Engineer: The target is a bacterial DUF2493 domain-containing protein: MRILITGATTWHDDEAIRRELSKLGRAGTVVTGDTPGIDALAISVARELGFEVVPMKKNRADYRAFPGEGWKGLNVRMLETGVDLVLAFHADFDTPGCARGTRHAVELAQSAGIEVRVCRS

The starting nanobody is: EVQLVESGGGLVQPGRSLTLSCAASGFTIRGSLMGWYRQAPGKQRELVAAIIGGITEYADSVKGRFTISRDNAKNSIYLQMNSLRPEDTALYYCAAFDFGPSDDEYWGQGTQVTVSS

Here is the predicted structure of the unmutated complex.
Amino acid sequence: MRILITGATTWHDDEAIRRELSKLGRAGTVVTGDTPGIDALAISVARELGFEVVPMKKNRADYRAFPGEGWKGLNVRMLETGVDLVLAFHADFDTPGCARGTRHAVELAQSAGIEVRVCRS
Amino acid sequence: EVQLVESGGGLVQPGRSLTLSCAASGFTIRGSLMGWYRQAPGKQRELVAAIIGGITEYADSVKGRFTISRDNAKNSIYLQMNSLRPEDTALYYCAAFDFGPSDDEYWGQGTQVTVSS
Repeated sequence: MRILITGATTWHDDEAIRRELSKLGRAGTVVTGDTPGIDALAISVARELGFEVVPMKKNRADYRAFPGEGWKGLNVRMLETGVDLVLAFHADFDTPGCARGTRHAVELAQSAGIEVRVCRS
Repeated sequence: EVQLVESGGGLVQPGRSLTLSCAASGFTIRGSLMGWYRQAPGKQRELVAAIIGGITEYADSVKGRFTISRDNAKNSIYLQMNSLRPEDTALYYCAAFDFGPSDDEYWGQGTQVTVSS
């Protein structure tokens, strides 16, 4: 099972991440970006729980395919690795003008028929 | 030799539909990010739609009106353009991006779409 974890760069609640990963009932592979907040916490918690972790970074091709919006390219590439579940952690997910990167990943996953769970708190 | 050949452009009235096609040769499109880009006179080229695997992405201005699709057997991608508006008038390009180590990038010559009453 391959899980994308995404969310706020200000996310600090590692227990929320632990709770959601523990619900899966088994280890697997966690895909993340490389930012502070959610990605750094997700890497730590997932390793503690016995998941393999695959952190990914924006690259030059992301910016070439998505001019001015290379973060969209990273989201596309993370999902294309064969993600089965997206776990999104963002307190402001429902606030207009907020959570742009997280909402993009969630919307792409939903359009591709990938299960999504959003944790706001 | 890699080639991308667009077709299906033309002059249409607002509210009508067009389908663009892009045939690739010299490589297999499976595994590449394929996209449609457009450039209107005096403007920068912008992404319209992209597809890789089962993942699709659209510019906000075309969401709900345009659909990108891929046919691996024909080594082609398509852009179904519905509810066309005058602001969709542009030269439309097909492009392919290899996200692997080669970092290759290929572009077609473009096909003109003109939306006018």

Analyst: All structures and outcomes here are computed, not measured, with each effect inferred by comparing predicted interfaces.

Engineer: With each chain numbered sequentially, what does the binder mutation F97Y do? Phe97, in CDR3, rests against the target's Arg64 and Ala65.

Analyst: The mutant ranks far worse, and the model cannot place it reliably. The added hydroxyl may be hard to accommodate there. The starting design remains the template.

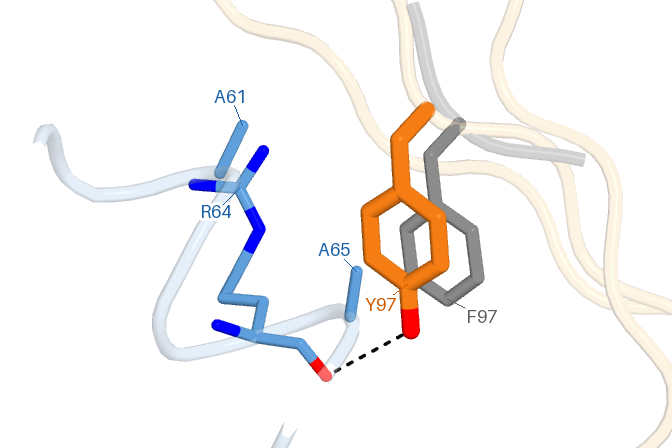
F97Y near target Arg64 and Ala65, with the old side chain gray, the new one orange and target residues blue. Here and below, any dashes link polar atoms that lie close in one sampled model; a bond that most other predictions lack is treated as absent in the text.

Engineer: What about G53P in CDR2? Gly53 only grazes the target's Glu80.

Analyst: It ranks worse. Pro53 makes no stable contact, and binder Ile55 loses target Val76. Proline's rigid backbone may distort the loop.

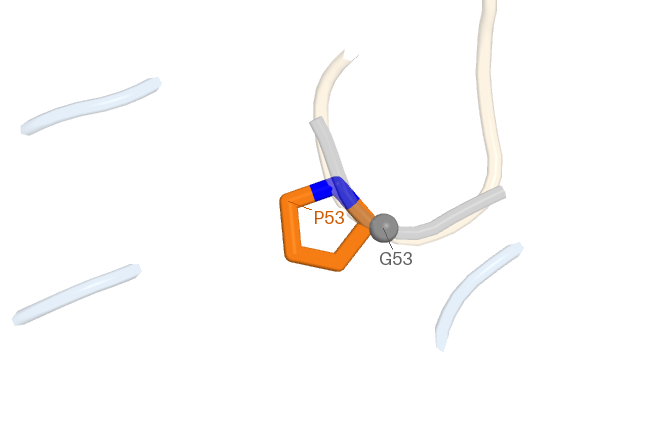
G53P, with the old binder laid onto the new pose and no target residue close enough to draw.

Engineer: Suppose F97S comes with F99Y. In CDR3, Phe97 touches target Arg64 and Ala65, and Phe99 touches target Ala61 and Arg77.

Analyst: That is computed to be strongly unfavorable, with no dependable binding mode. Serine probably gives up the ring's packing, but this pair cannot separate the two effects.

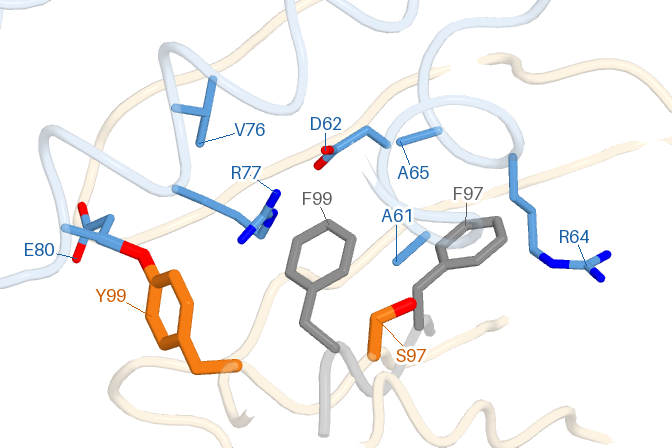
F97S and F99Y near target Ala61, Arg64, Ala65 and Arg77.

Engineer: And if those same rings become leucines, F97L and F99L?

Analyst: By the model, this mutant is less likely to bind. Its placement is uncertain, so contacts offer no explanation. Hydrophobicity alone seems insufficient at one or both positions.

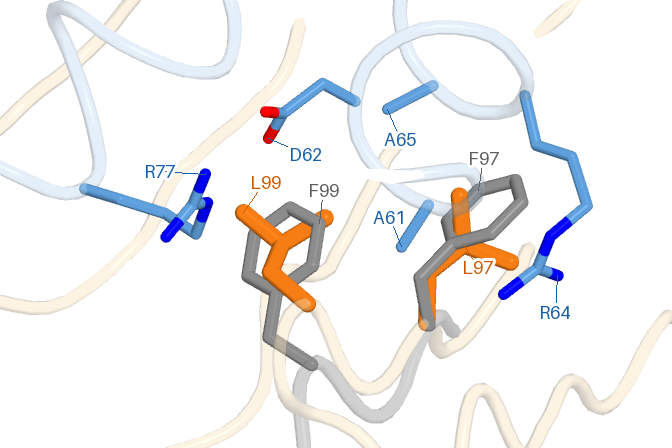
F97L and F99L near target Ala61, Arg64, Ala65 and Arg77.

Engineer: How do F97E and F99M fare at those sites?

Analyst: They rank far worse, without a trustworthy pose. Even with target Arg64 nearby, a carboxylate may be a poor substitute for a ring, though methionine could contribute too.

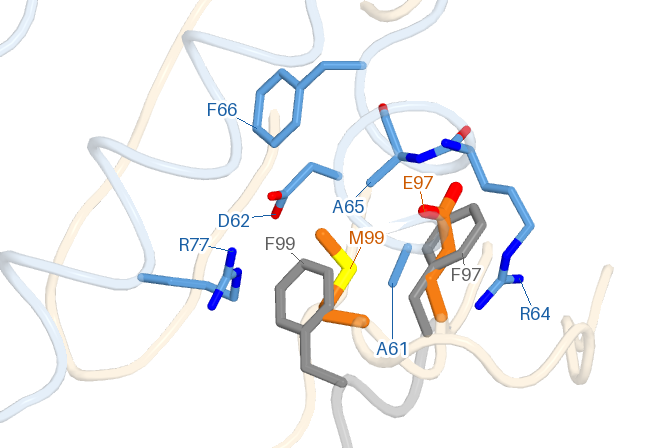
F97E and F99M laid onto the template's pose, near target Ala61, Arg64, Ala65 and Arg77.

Engineer: In CDR2, Ile52 leans on the target's Glu80. What happens with I52L?

Analyst: It ranks better and becomes the template. Leu52 keeps Glu80 and also reaches Val76 and Arg77 on the same target helix. Branching farther from the backbone probably lets it fit that surface more closely.

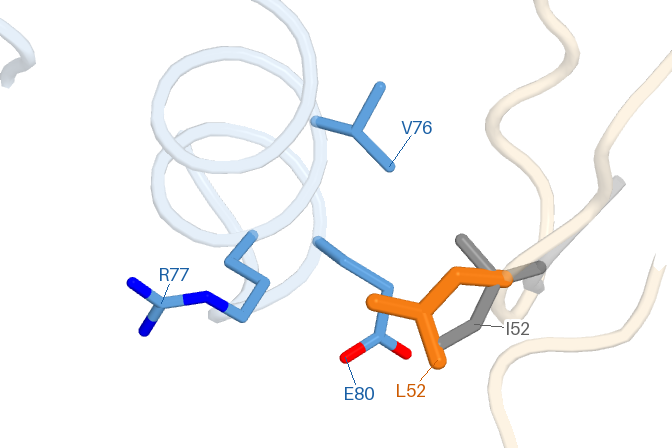
I52L beside target Val76, Arg77 and Glu80.

Engineer: With Leu52 against those helix residues, what does L52E do?

Analyst: Binding becomes much less likely, by the model, and no reliable pose emerges. The site appears to favor nonpolar packing, and target Glu80 could repel the new charge.

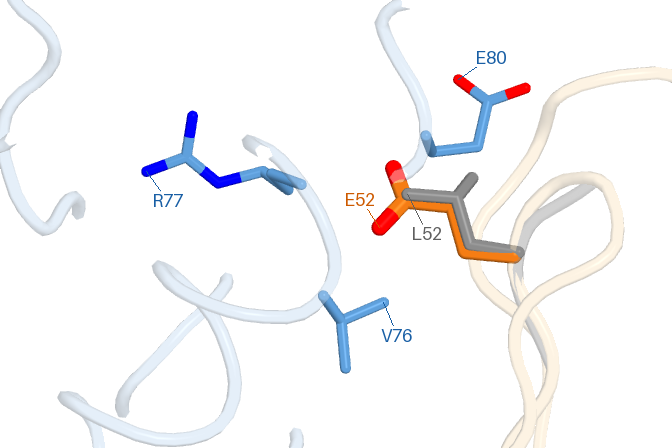
L52E laid onto the template's pose, beside target Val76, Arg77 and Glu80.

Engineer: Glu105 in CDR3 lies along the target's Arg64. How about E105I?

Analyst: The mutant ranks far worse and cannot be positioned with confidence. A branched hydrocarbon plausibly makes a poor partner for the arginine's charged end.

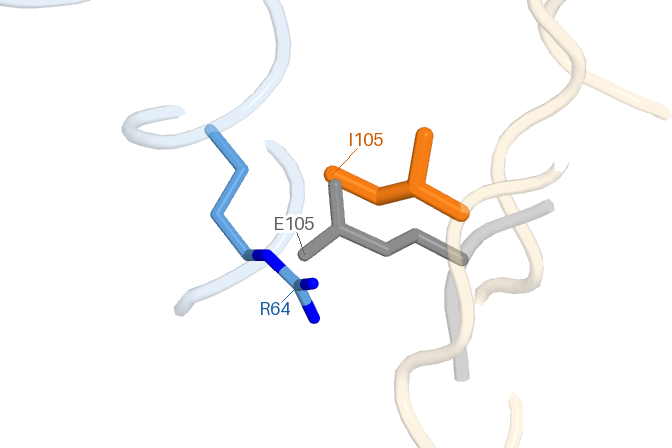
E105I beside target Arg64.

Engineer: What comes of G54R in CDR2, where Gly54 just brushes the target's Ala112?

Analyst: It is computed to be favorable and joins Leu52 in the template. The backbone of Arg54 hydrogen-bonds to target Glu80. The residue also hydrogen-bonds to the backbone of target Val83 and rests on target Ile114. Its length probably brings these loop residues within reach.

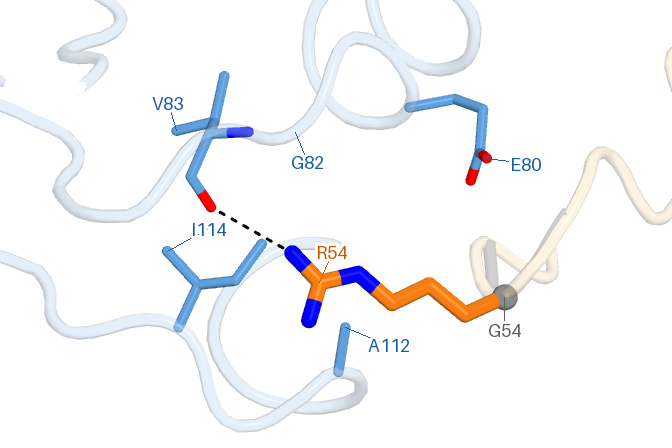
G54R among target Glu80, Val83, Ala112 and Ile114.

Engineer: And E105W, replacing the glutamate against target Arg64?

Analyst: That ranks far worse, leaving the complex poorly defined. Tryptophan can stack on arginine, but here it may be too bulky or too nonpolar.

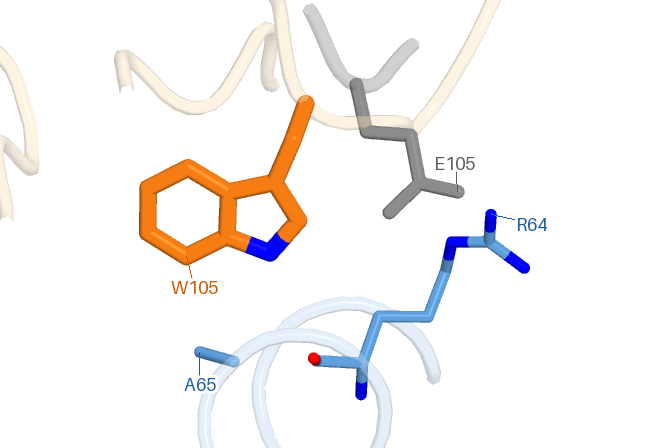
E105W near target Arg64 and Ala65.

Engineer: Take L33F with E105V. Leu33 in CDR1 contacts target Ala65, and Glu105 contacts target Arg64.

Analyst: Together they are computed to be highly unfavorable. Phe33 adds target Phe66 and Val76, and Val105 still meets Arg64, but binder Ala50 loses Phe66. Crowding by the ring or lost polarity at 105 could be responsible.

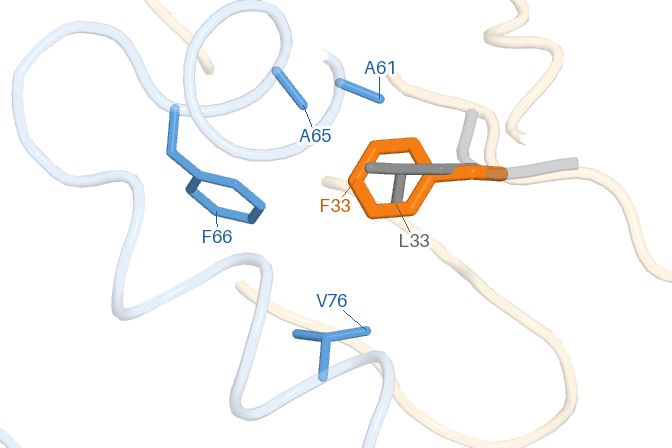
L33F near target Ala65, Phe66 and Val76.

Engineer: Glu57 in CDR2 touches target Phe66, hydrogen-bonds to target His104 and forms a salt bridge with target Lys72. What does E57W do?

Analyst: It ranks worse. Trp57 lies against all of these plus target Leu108 and keeps the hydrogen bond, but the salt bridge goes, as does binder Ala50's contact with Phe66. The large ring may disturb neighboring packing.

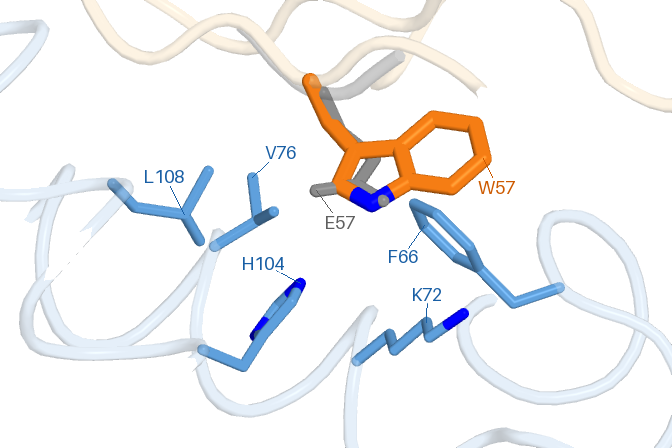
E57W among target Phe66, Lys72, His104 and Leu108.

Engineer: What about F97S alone, at the ring touching target Arg64 and Ala65?

Analyst: The model finds it far less likely to bind and settles on no firm pose. Serine is therefore damaging without any mutation at 99, presumably because it cannot cover the surface that phenylalanine does.

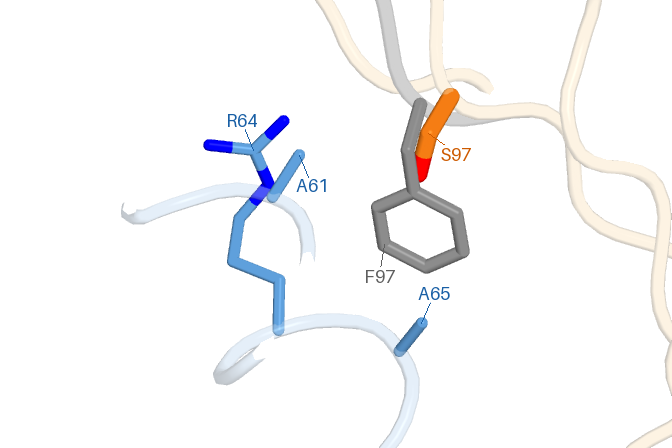
F97S near target Ala61, Arg64 and Ala65.

Engineer: Consider A50F and I55W in CDR2. Ala50 meets target Phe66, while Ile55 sits on target Val76, Leu79 and Glu80.

Analyst: The pair ranks far worse. Phe50 adds Val76, while Trp55 trades it for target Leu108 and Ala112. Binder Asp103 gains a hydrogen bond to the backbone of target Ala61, and binder Glu57 loses Phe66. The combined bulk may shift the interface, though neither mutation can be singled out.

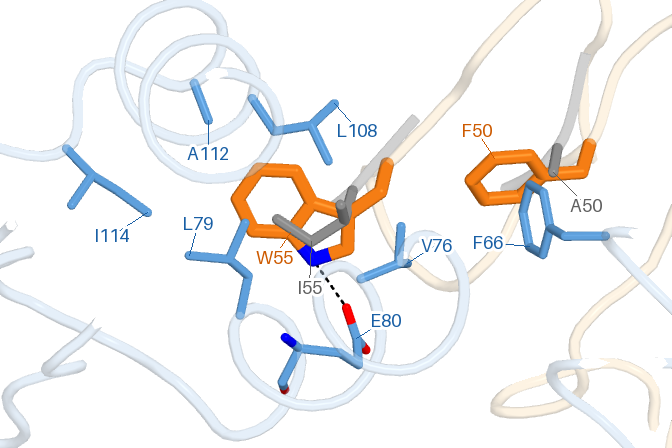
A50F and I55W near target Phe66, Val76, Leu79, Glu80 and Leu108.

Engineer: How about L52I with F99S? Leu52 contacts target Val76, Arg77 and Glu80, and Phe99 now contacts target Asn59, Ala61 and Arg77.

Analyst: The computed effect is very unfavorable. Both positions lose Arg77, and Ser99 only skims Asn59 and Ala61. Undoing the earlier gain at 52 probably explains part of it, and serine may add to the cost.

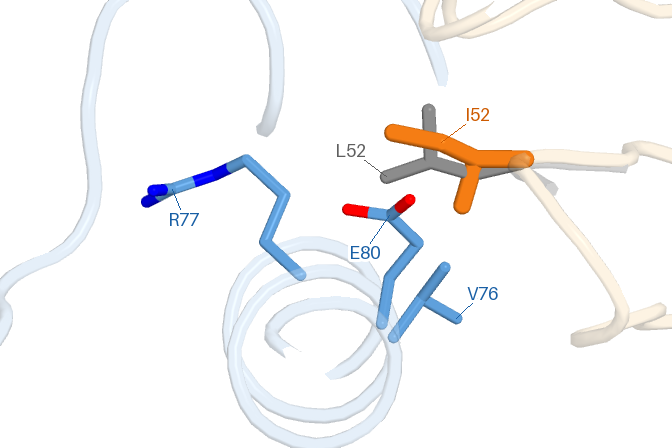
L52I beside target Val76, Arg77 and Glu80.

Engineer: What does E105Q do to the glutamate's site against target Arg64?

Analyst: The ranking is essentially unchanged, so the template keeps Glu105. Gln105 still lies against Arg64, suggesting that shape and polarity matter more here than negative charge.

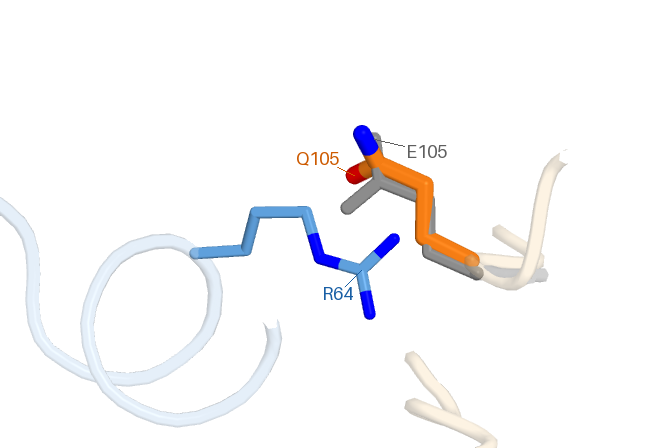
E105Q beside target Arg64.

Engineer: And I55R with F99Q? Ile55 covers target Val76, Leu79 and Glu80, and Phe99 covers target Asn59, Ala61 and Arg77.

Analyst: This mutant is much less likely to bind, by the model, and has no convincing placement. Burying a charge against valine and leucine could be costly, but the mutations are not separated here.

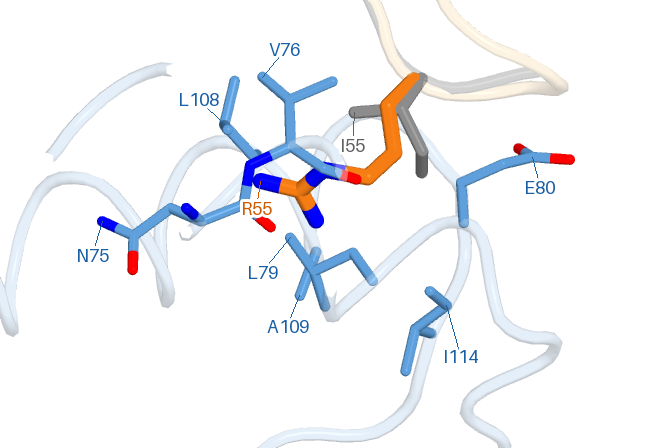
I55R laid onto the template's pose, near target Val76, Leu79, Glu80 and Leu108.

Engineer: What follows from G53A and E105A? Gly53 is just within reach of target Glu80, and Glu105 adjoins target Arg64.

Analyst: They rank far worse. Ala53 now rests on Glu80 and Ala105 still touches Arg64, so the contacts do not explain it. Lost backbone freedom at 53 or lost polarity at 105 might.

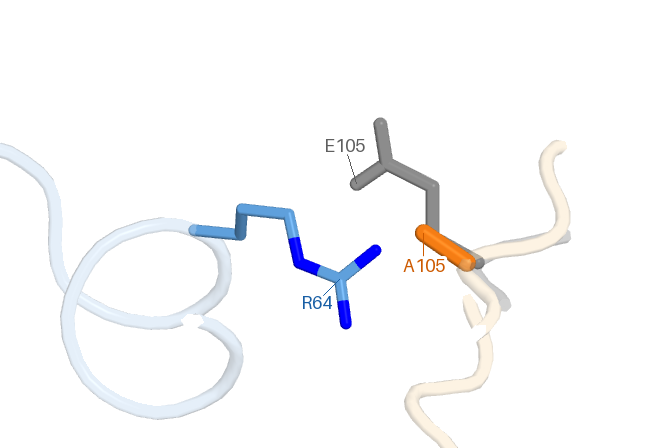
E105A beside target Arg64.

Engineer: How does E57D fare with F99Q? Glu57 engages target Phe66, Lys72 and His104, and Phe99 meets target Asn59, Ala61 and Arg77.

Analyst: The mutant ranks better and becomes the template. Asp57 loses the Lys72 salt bridge but keeps Phe66 and the His104 hydrogen bond, and adds target Leu108. Gln99 exchanges the ring's packing for a hydrogen bond to Asn59. A more compact acid or the new polar pairing may help, but neither is isolated. Since Gln99 is tolerated here, Arg55 looks the likelier problem in the earlier pair.

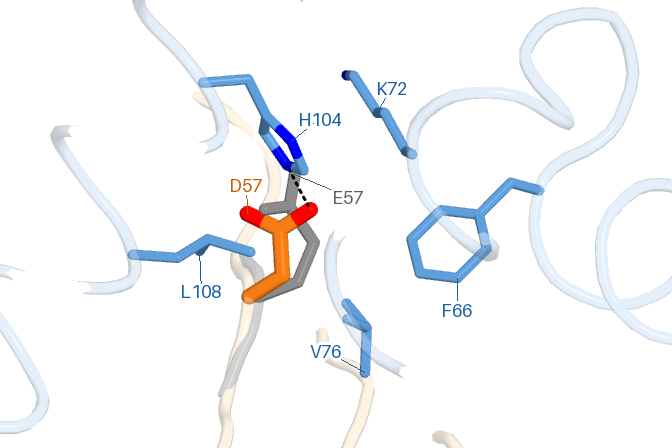
E57D among target Phe66, Lys72, His104 and Leu108.

Engineer: Which design ranks best overall?

Analyst: The one carrying I52L, G54R, E57D and F99Q ranks far better than the start and has a confidently predicted interface: EVQLVESGGGLVQPGRSLTLSCAASGFTIRGSLMGWYRQAPGKQRELVAAILGRITDYADSVKGRFTISRDNAKNSIYLQMNSLRPEDTALYYCAAFDQGPSDDEYWGQGTQVTVSS

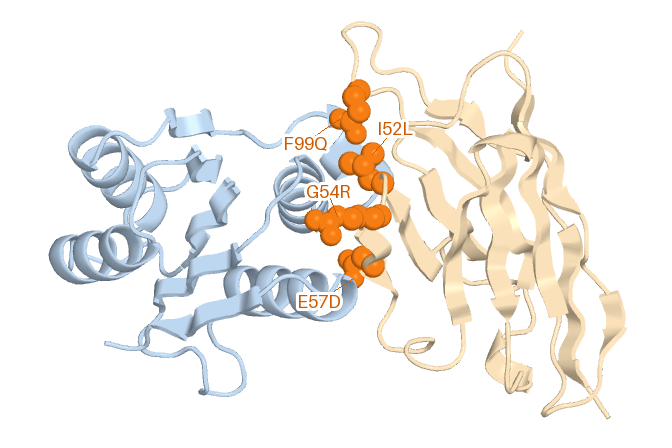
The whole final complex, with the target pale blue, the binder pale orange and side chains that differ from the start as orange spheres.

Engineer: What does this target want from a binder?

Analyst: The predictions favor medium-sized aliphatic residues, binder Leu52 and Ile55, against the target helix from Val76 to Glu80. Nearby, they favor arginine at 54 reaching target Val83 and Ile114, and an acid at 57 hydrogen-bonding to target His104. Aspartate there ranks best in combination with glutamine at 99, so neither the Lys72 salt bridge nor a ring at 99 appears essential.

Around target Arg64 and Ala65, they favor phenylalanine at 97 and glutamate or glutamine at 105. Binder Asp103 forms a modelled salt bridge with target Arg60, while binder Leu33, Tyr37, Leu47 and Ala50 cover target Ala65 and Phe66, though none of these is mutated alone.

The predictions argue against replacing Phe97, even with tyrosine, and against glutamate at 52, proline at 53, tryptophan at 57 and hydrophobic residues at 105. Large rings at 33, 50 and 55, and arginine at 55, also look unfavorable, with the caveat that this evidence comes only from paired mutations.